# Substitutions in a nanobody modeled against a Flavicella DUF1801 protein

## The starting design

The starting design was a 116-residue nanobody (VHH) modeled against a DUF1801 domain-containing protein from Flavicella. Residues are numbered sequentially along each chain, not by an antibody scheme.

Target sequence: MELNSLDAFYDKLQEPTKSCLLAIRQLLLSYDTDICELKKYGLPFFYYKKKAFCYLWKDKKSQEPYIGIHRGYLIEHPKLIKGTRTRIKIFPIHPEQDIDKDTLFEILDLAKLHYK

Starting nanobody: QVQLVESGGGLVRTGGSLRLSCAASGSGFDIYQAKWYRQAPGLQREWIATINDIDEVSYASSVEGRFTGSRENEETVYLYLNNLEPEDTAVYYCEVTDEDSRETYWGQGTQVTVSS

Here is the predicted structure of the unmutated complex.
């Protein structure tokens, strides 16, 4: 059975955000073969070792997209923003800019250490 | 075996505040979702708040604006009770859902008593 609702999430986005998040989706799925994507709360969630690893969403006020790192509280990285959150940290996405793959994978490497 | 311990209850005067905590313990247990309920003597259990796995919180209308839920980490959630009224007197329970098994667990409850 196809998960058409996940594809619909991406297909409904406007450019340049649509192309940007589709590229990020592929980077996340390619990062580790144990990562899988599923839909929760209408959002793409990425699981690693049967636990929530990260998700794609947007800030409701600014409408700027971000990657939410579920166990962000366990890692320190200058590009992760805590804000008012206690557990999750976010990696902001700037759709008008090239994706900083090296920084993204650096963050994912740090996060992955806290999964068994 | 998962053990849930609610704590932070007590006796407080009208207008006072308390912080309730719900701590889950057990090898590999991660809270997927936590819900807070309360039950006054002779009444049915009332849902009051839900904290999801991206730390968004929803509230029953009876407590919205006065109570604030939050998540510390994968094992602990809080409920801040502010501007307490005698009608808030109840045993407060947390119900947590485990990330992996999706089974739910209940704690024994913590008593909150609000005096006039």
């Amino acid at each position: 059975m196809e998960l058409n609702s996940l594809d619909a999430f991406y297909d409904k986005l406007q450019e340049p955000t649509k192309s940007c998040l589709l590229a990020i989706r592929q980077l996340l799925l390619s990062y580790d073969t144990d990562i899988c994507e599923l839909k929760k709360y209408g959002l793409p969630f990425f699981y690693y070792k049967k636990k929530a690893f990260c998700y794609l969403w947007k800030d409701k006020k600014s409408q700027e997209p971000y990657i939410g790192i579920h166990r962000g509280y366990l890692i320190e990285h200058p590009k992760l923003i805590k804000g008012t959150r206690t557990r999750i940290k976010i990696f902001p996405i700037h759709p008008e800019q090239d994706i900083d793959k090296d920084t993204l994978f650096e963050i994912l490497d740090l996060a992955k250490l806290h999964y068994k | 075996q998962v053990q849930l311990v609610e704590s932070g209850g007590g006796l407080v005067r009208t207008g006072g505040s308390l912080r309730l905590s719900c701590a889950a313990s057990g090898s590999g247990f991660d809270i997927y979702q936590a819900k807070w309920y309360r039950q006054a003597p002779g009444l049915q259990r009332e849902w009051i708040a839900t904290i999801n796995d991206i730390d968004e919180v929803s509230y029953a209308s009876s407590v919205e604006g006065r109570f604030t839920g939050s998540r510390e980490n994968e094992e602990t959630v809080y409920l801040y009770l502010n501007n307490l009224e005698p009608e808030d007197t109840a045993v407060y329970y947390c119900e947590v859902t485990d990330e992996d098994s999706r089974e739910t667990y209940w704690g024994q409850g913590t008593q909150v008593t609000v005096s006039s």

All structures were computed, and every verdict on binding is a prediction from a modeled interface rather than a measurement.

The nanobody sat across the target's strands and adjoining loops. In CDR1, Asp30 formed salt bridges with target Lys51 and Arg71. In CDR2, Asp53 paired with target Lys40, Ile54 lay against target Phe45 and Tyr55, and Asp55 paired with target Arg87. Framework Arg71, Asn73 and Glu74 met the target around its own Arg71, Tyr73 and Arg87, while CDR3 reached target Tyr47 and Lys51.

Each mutant was built on, and compared with, the running best, initially this design. All substitutions refer to the nanobody.

## Y32V

Y32V placed a small branched side chain in CDR1, where Tyr32 had rested on target Lys40. When it was modeled, the stability of the complex was essentially unaffected, and the starting design was kept. Valine only grazed target Lys40 and Tyr41, suggesting that the ring had contributed little.

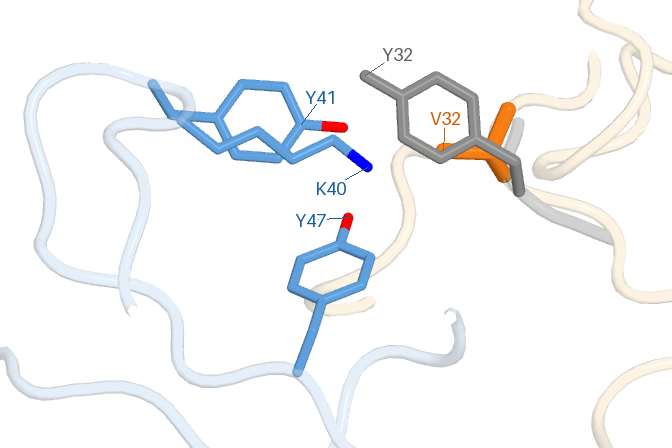
Y32V near target Lys40, Tyr41 and Tyr47, with the old side chain gray, the new one orange and target residues blue. These views use one predicted model apiece and draw its polar contacts as dashes; the text goes by what most predictions agree on, which may be fewer bonds.

## D53G

D53G removed a CDR2 side chain that paired with target Lys40 and both hydrogen-bonded to and lay against target Tyr41. The mutant was predicted to grip the target more firmly and became the running best. The Gly53 backbone hydrogen-bonded to target Tyr41, His70 and Arg87, and nanobody Tyr32 gained contact with Tyr41. Holding a carboxylate beside an aromatic surface may have cost more in lost hydration than the salt bridge repaid.

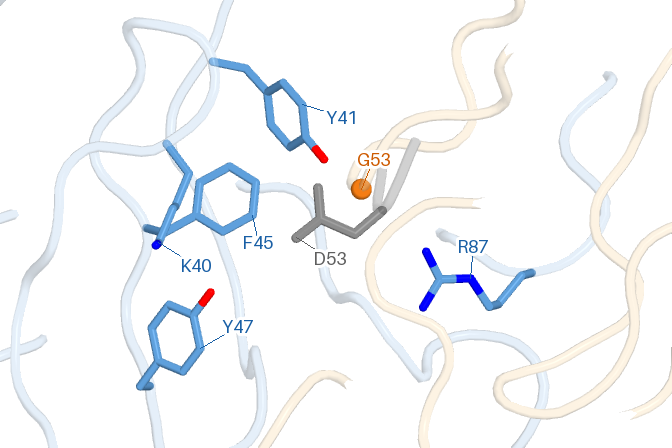
D53G beside target Lys40, Tyr41, Phe45 and Arg87.

## T104S

T104S removed a methyl group from CDR3 Thr104, which had no lasting contact with the target. Predicted affinity stayed level, and the substitution was not carried forward. Serine likewise remained clear of the interface.

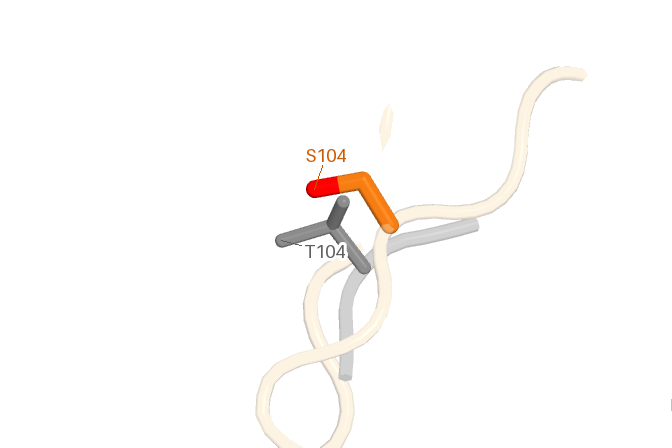
T104S, with no target residue near enough to be drawn.

## G28E and D55Y

G28E added an acid at CDR1 Gly28, whose backbone hydrogen-bonded to target Lys51. D55Y put a ring in place of CDR2 Asp55, which paired with target Arg87 and touched Ile88. Predicted engagement was greatly reduced, and the pair was discarded. No reliable pose emerged; lost charge pairing or lost glycine flexibility could have been responsible.

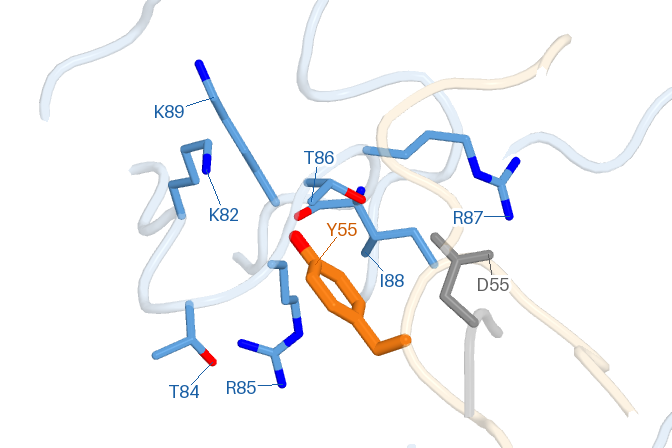
D55Y laid onto the earlier pose, near target Thr86, Arg87 and Ile88.

## D55G

D55G stripped away the side chain that met target Arg87 and Ile88. Modeling suggested that the binder lost affinity, so Asp55 was retained. Glycine made no persistent contact and the pose shifted, with nanobody Asp30 leaving target Lys51 and Arg71 for Lys40 and Tyr41. The salt bridge to Arg87 probably helped hold the nanobody in register.

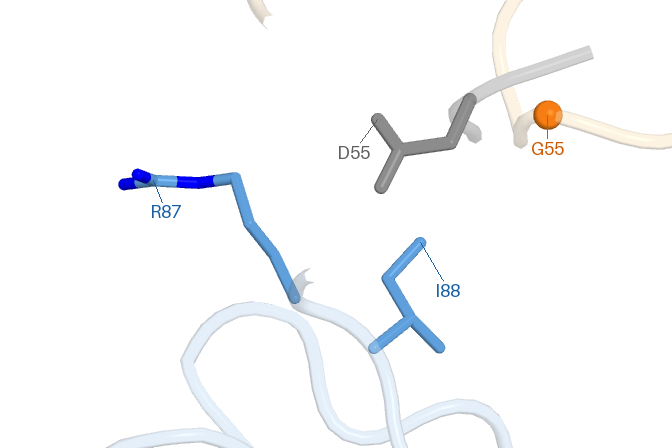
D55G beside target Arg87 and Ile88.

## N52Y

N52Y enlarged CDR2 Asn52, which lay against target Tyr41. Under this substitution, predicted binding was far worse, and it was dropped. The model found no dependable placement, perhaps because a ring could not fit where the compact amide had sat.

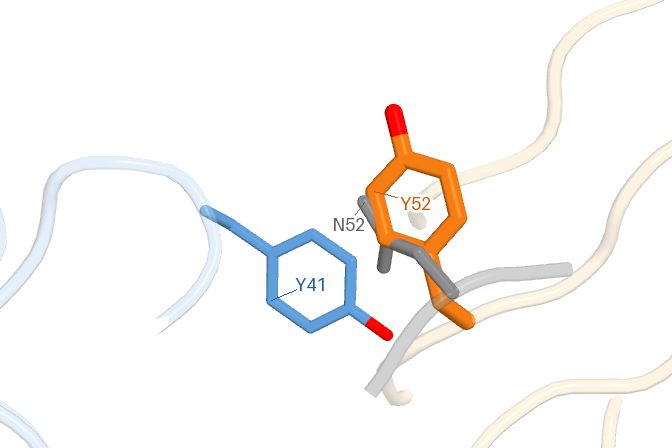
N52Y laid onto the earlier pose, next to target Tyr41.

## D30S

D30S neutralized CDR1 Asp30, which leaned on target Lys51 and paired with target Arg71. The modeled complex was strongly destabilized, and the running best stood. In a shifted pose, serine merely brushed target Lys40 and Tyr41, while nanobody Gly28 lost its bond to Lys51 and Asn52 and Gly53 lost contacts with Tyr41. The aspartate appeared to anchor CDR1 on a basic patch.

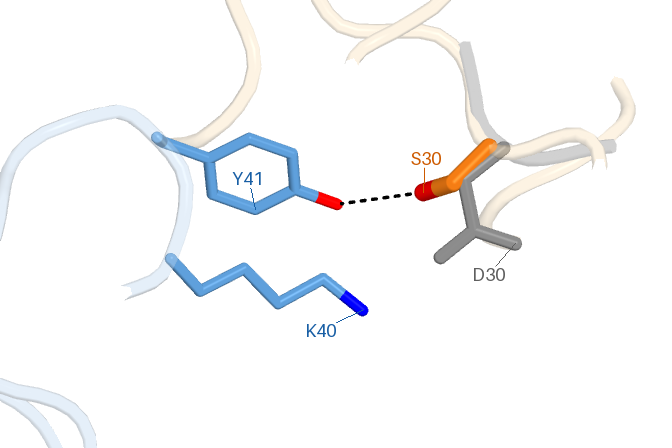
D30S near target Lys40 and Tyr41, with the old binder laid onto the new pose.

## N52D and I54M

N52D introduced a charge at Asn52, beside target Tyr41. I54M lengthened CDR2 Ile54, which rested on target Leu43, Phe45 and Tyr55. The pair yielded a binder predicted to grip far less firmly and was set aside. No trustworthy pose was obtained, and this mutant alone could not distinguish the two effects.

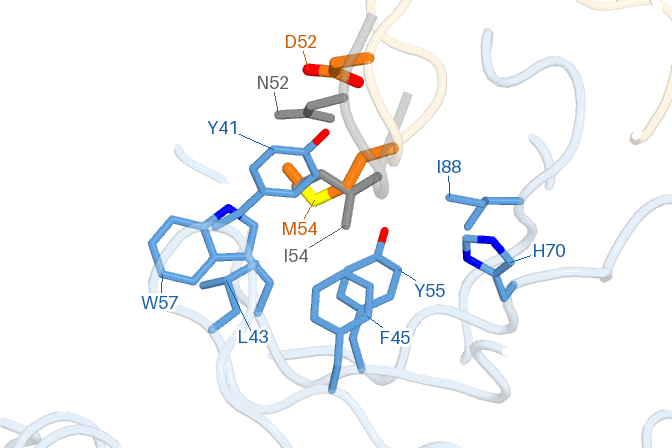
N52D and I54M near target Tyr41, Leu43, Phe45 and Tyr55.

## D55P

D55P put proline at the position facing target Arg87 and Ile88. Predicted affinity fell steeply, and Asp55 stayed. The complex had no well-defined arrangement. Besides removing the charge, proline may have forced an unsuitable backbone shape on CDR2.

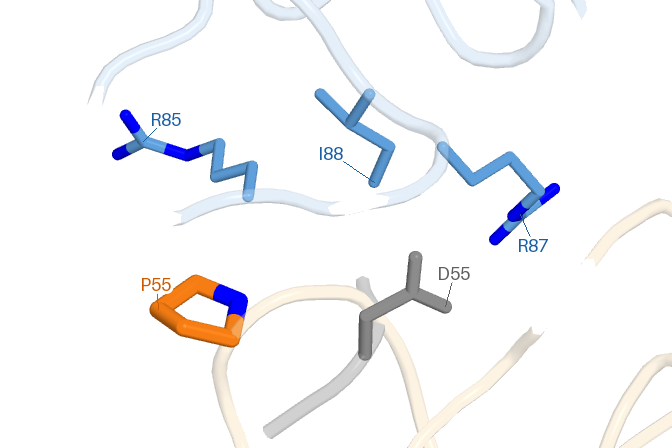
D55P laid onto the earlier pose, near target Arg85, Arg87 and Ile88.

## E99V and D100Q

E99V and D100Q neutralized adjacent CDR3 acids. Glu99 had hydrogen-bonded to target Tyr47 and touched Lys51, while Asp100 lay against target Lys50. Computed engagement was sharply reduced, and neither was kept. With no credible pose, the cause was uncertain, although losing negative charge beside lysines was a plausible one.

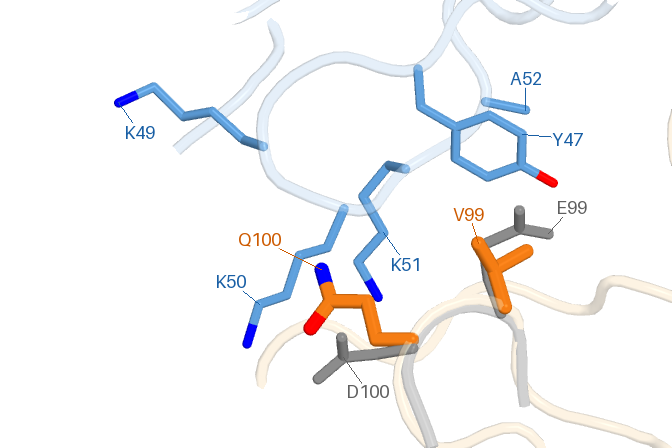
E99V and D100Q laid onto the earlier pose, near target Tyr47, Lys50 and Lys51.

## I54Y

I54Y brought an aromatic ring to the site where Ile54 met target Leu43, Phe45 and Tyr55. Modeling suggested a large loss of affinity, and isoleucine was retained. The nanobody could not be placed with confidence. A rigid ring with a polar tip was probably a poor fit for this hydrophobic patch.

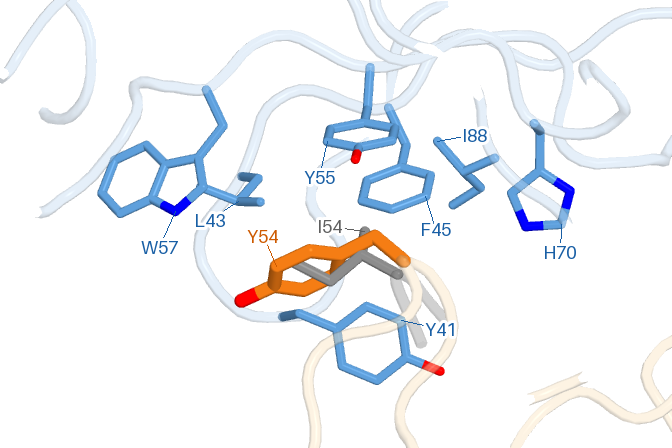
I54Y among target Leu43, Phe45, Tyr55 and Trp57.

## D55V

D55V exchanged the aspartate at target Arg87 and Ile88 for a nonpolar residue of similar size. Predicted binding was much worse, leaving the running best unchanged. No convincing pose resulted. As with glycine and proline, the likely deficit was the missing carboxylate, which nonpolar bulk apparently could not replace.

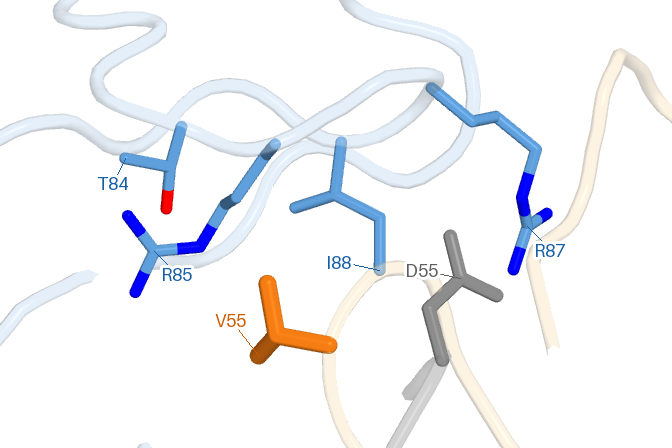
D55V laid onto the earlier pose, near target Arg85, Arg87 and Ile88.

## D55H and E99K

D55H replaced the partner of target Arg87 with histidine, and E99K reversed the charge next to target Tyr47 and Lys51. When modeled together, they severely destabilized the complex and were rejected. The pose was unresolved. Each removed an acid facing a basic residue, so either could have contributed.

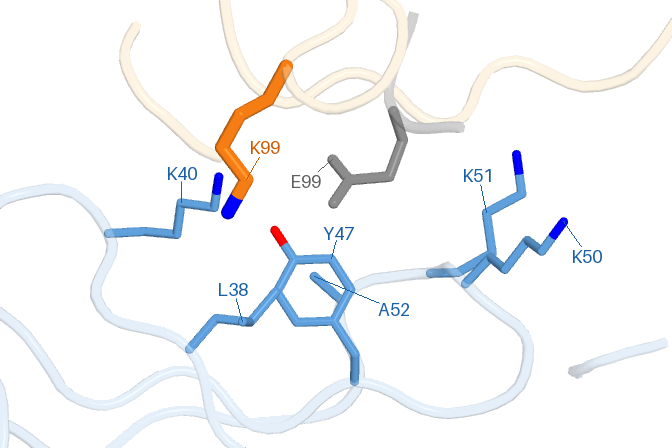
E99K laid onto the earlier pose, near target Lys40, Tyr47 and Lys51.

## Y32A and G53Y

Y32A removed the ring resting on target Lys40 and Tyr41. G53Y added one at Gly53, whose backbone bonded to target Tyr41, His70 and Arg87. The resulting binder was expected to hold the target far less firmly and was not adopted.

Ala32 scarcely reached target Tyr41, and Tyr53 lay against it without the former backbone bonds. Target Arg87 switched partners from nanobody Asp55 to Asp30, and nanobody Glu56 lost a salt bridge to target Lys60. The new ring may have displaced CDR2, although its effect was not isolated.

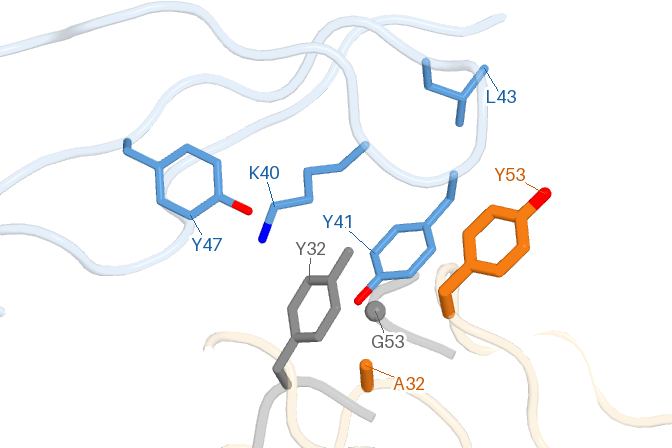
Y32A and G53Y near target Lys40, Tyr41, Leu43 and Tyr47.

## D30E

D30E lengthened the acid at target Lys51 and Arg71 by one methylene group. Predicted affinity dropped markedly, and Asp30 remained. No reliable complex was modeled. Taken with D30S, this suggested that the site required both the charge and the short reach of aspartate.

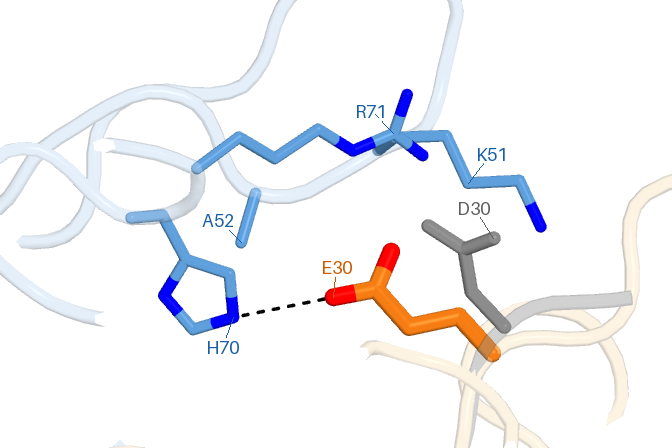
D30E beside target Lys51, His70 and Arg71.

## I54M

I54M, now alone, altered the side chain lying on target Leu43, Phe45 and Tyr55. Predicted engagement improved, and this mutant became the running best. Methionine kept those contacts and also reached target Tyr41, although the bond from nanobody Gly53 to target Arg87 and the salt bridge from nanobody Glu56 to target Lys60 disappeared. Its flexible chain probably followed the hydrophobic surface better than isoleucine or tyrosine. The result also implicated N52D in the earlier double mutant's predicted loss.

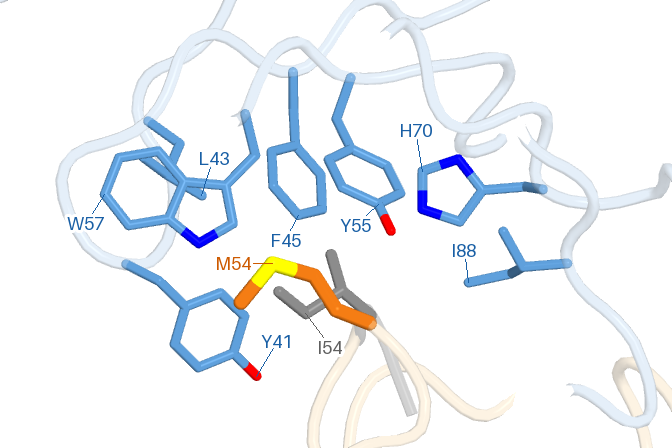
I54M among target Tyr41, Leu43, Phe45 and Tyr55.

## Y32Q

Y32Q replaced Tyr32, which now touched target Lys40 and Tyr41 and hydrogen-bonded to the latter. Modeling suggested that the binder retained its affinity, and the running best was unchanged. Glutamine only skimmed target Tyr41 and Tyr47. Nanobody Gly53 regained its bond to target Arg87, while Glu99 no longer lay against Tyr47. Again, the ring seemed dispensable.

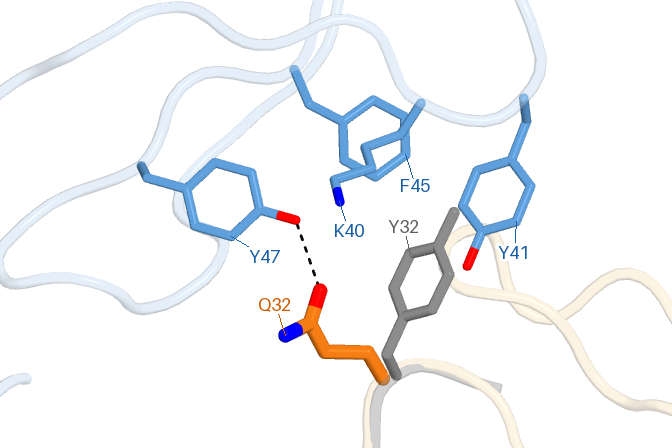
Y32Q near target Lys40, Tyr41 and Tyr47.

## Q33D and G53L

Q33D made an acid of CDR1 Gln33, which hydrogen-bonded to target Tyr41. G53L added an aliphatic side chain where the backbone bonded to target Tyr41 and His70. Under these substitutions, predicted binding was better, and both entered the running best.

Asp33 kept the hydrogen bond, lay against Tyr41 and paired with target Lys40. Leu53 nestled among target Lys40, Tyr41, Phe45, Ala52 and His70, with backbone bonds to Tyr41, His70 and Arg87. Nanobody Tyr32 moved over to target Tyr47 and Ala52. Together they plausibly restored the salt bridge once made by Asp53 while filling its site with nonpolar atoms, but neither could be credited separately.

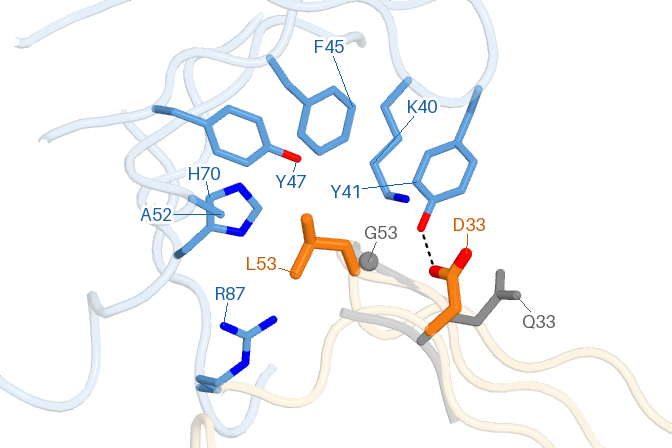
Q33D and G53L near target Lys40, Tyr41, Phe45 and His70.

## F29Y and N52F

F29Y added a hydroxyl to CDR1 Phe29, which lightly touched target Lys51, and N52F set a ring at Asn52, against target Tyr41. The modeled complex was destabilized, and the pair was not kept. In a different pose, Tyr29 grazed target Thr86 and Arg87, while Phe52 still met Tyr41. Crowding at position 52 would agree with N52Y, although F29Y may have contributed.

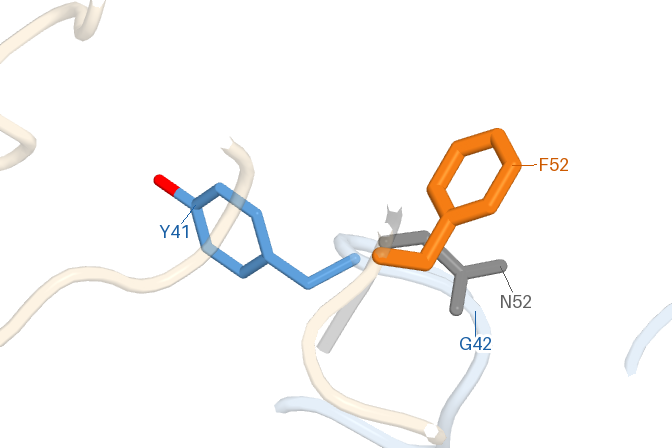
N52F near target Tyr41 and Gly42, with the old binder laid onto the new pose.

## The final design

The best design overall carried Q33D, D53L (by way of glycine) and I54M. It was predicted to bind far better than the starting design, with a confidently modeled interface.

Final nanobody: QVQLVESGGGLVRTGGSLRLSCAASGSGFDIYDAKWYRQAPGLQREWIATINLMDEVSYASSVEGRFTGSRENEETVYLYLNNLEPEDTAVYYCEVTDEDSRETYWGQGTQVTVSS

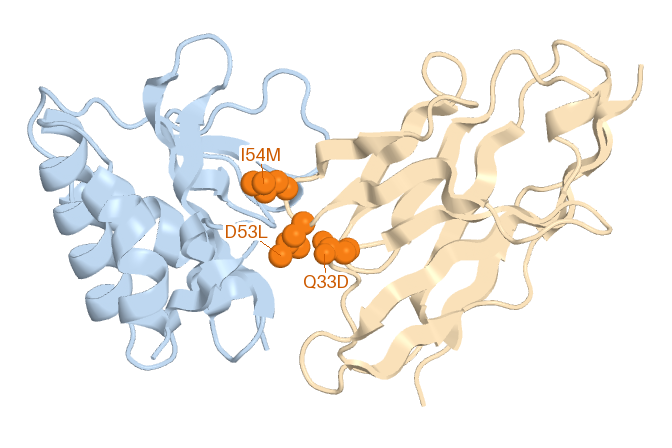
The final complex, with the target pale blue, the binder pale orange and side chains that differ from the start as orange spheres.

## What the target wants from a binder

The predictions favored a nonpolar center ringed by acids. Nanobody Leu53 and Met54 covered target Tyr41, Leu43, Phe45 and Tyr55, with the backbone at position 53 free to hydrogen-bond. Compact, neutral Asn52 suited the contact with Tyr41.

Around this center, the models favored nanobody Asp30 for target Lys51 and Arg71, and Asp55 for target Arg87. Nanobody Asp33 and Glu99 both paired with target Lys40, although neither was varied alone. Framework Glu74 also bridged to target Arg71 and Arg87 but was never tested. Positions 32 and 104 tolerated the single substitutions tried.

The predictions argued against removing the acids at 30 and 55, lengthening Asp30, adding charge at 52, or placing aromatic rings at 52 or 54. On the weaker evidence of double mutants, they also disfavored a ring at 53 and loss of the CDR3 acids.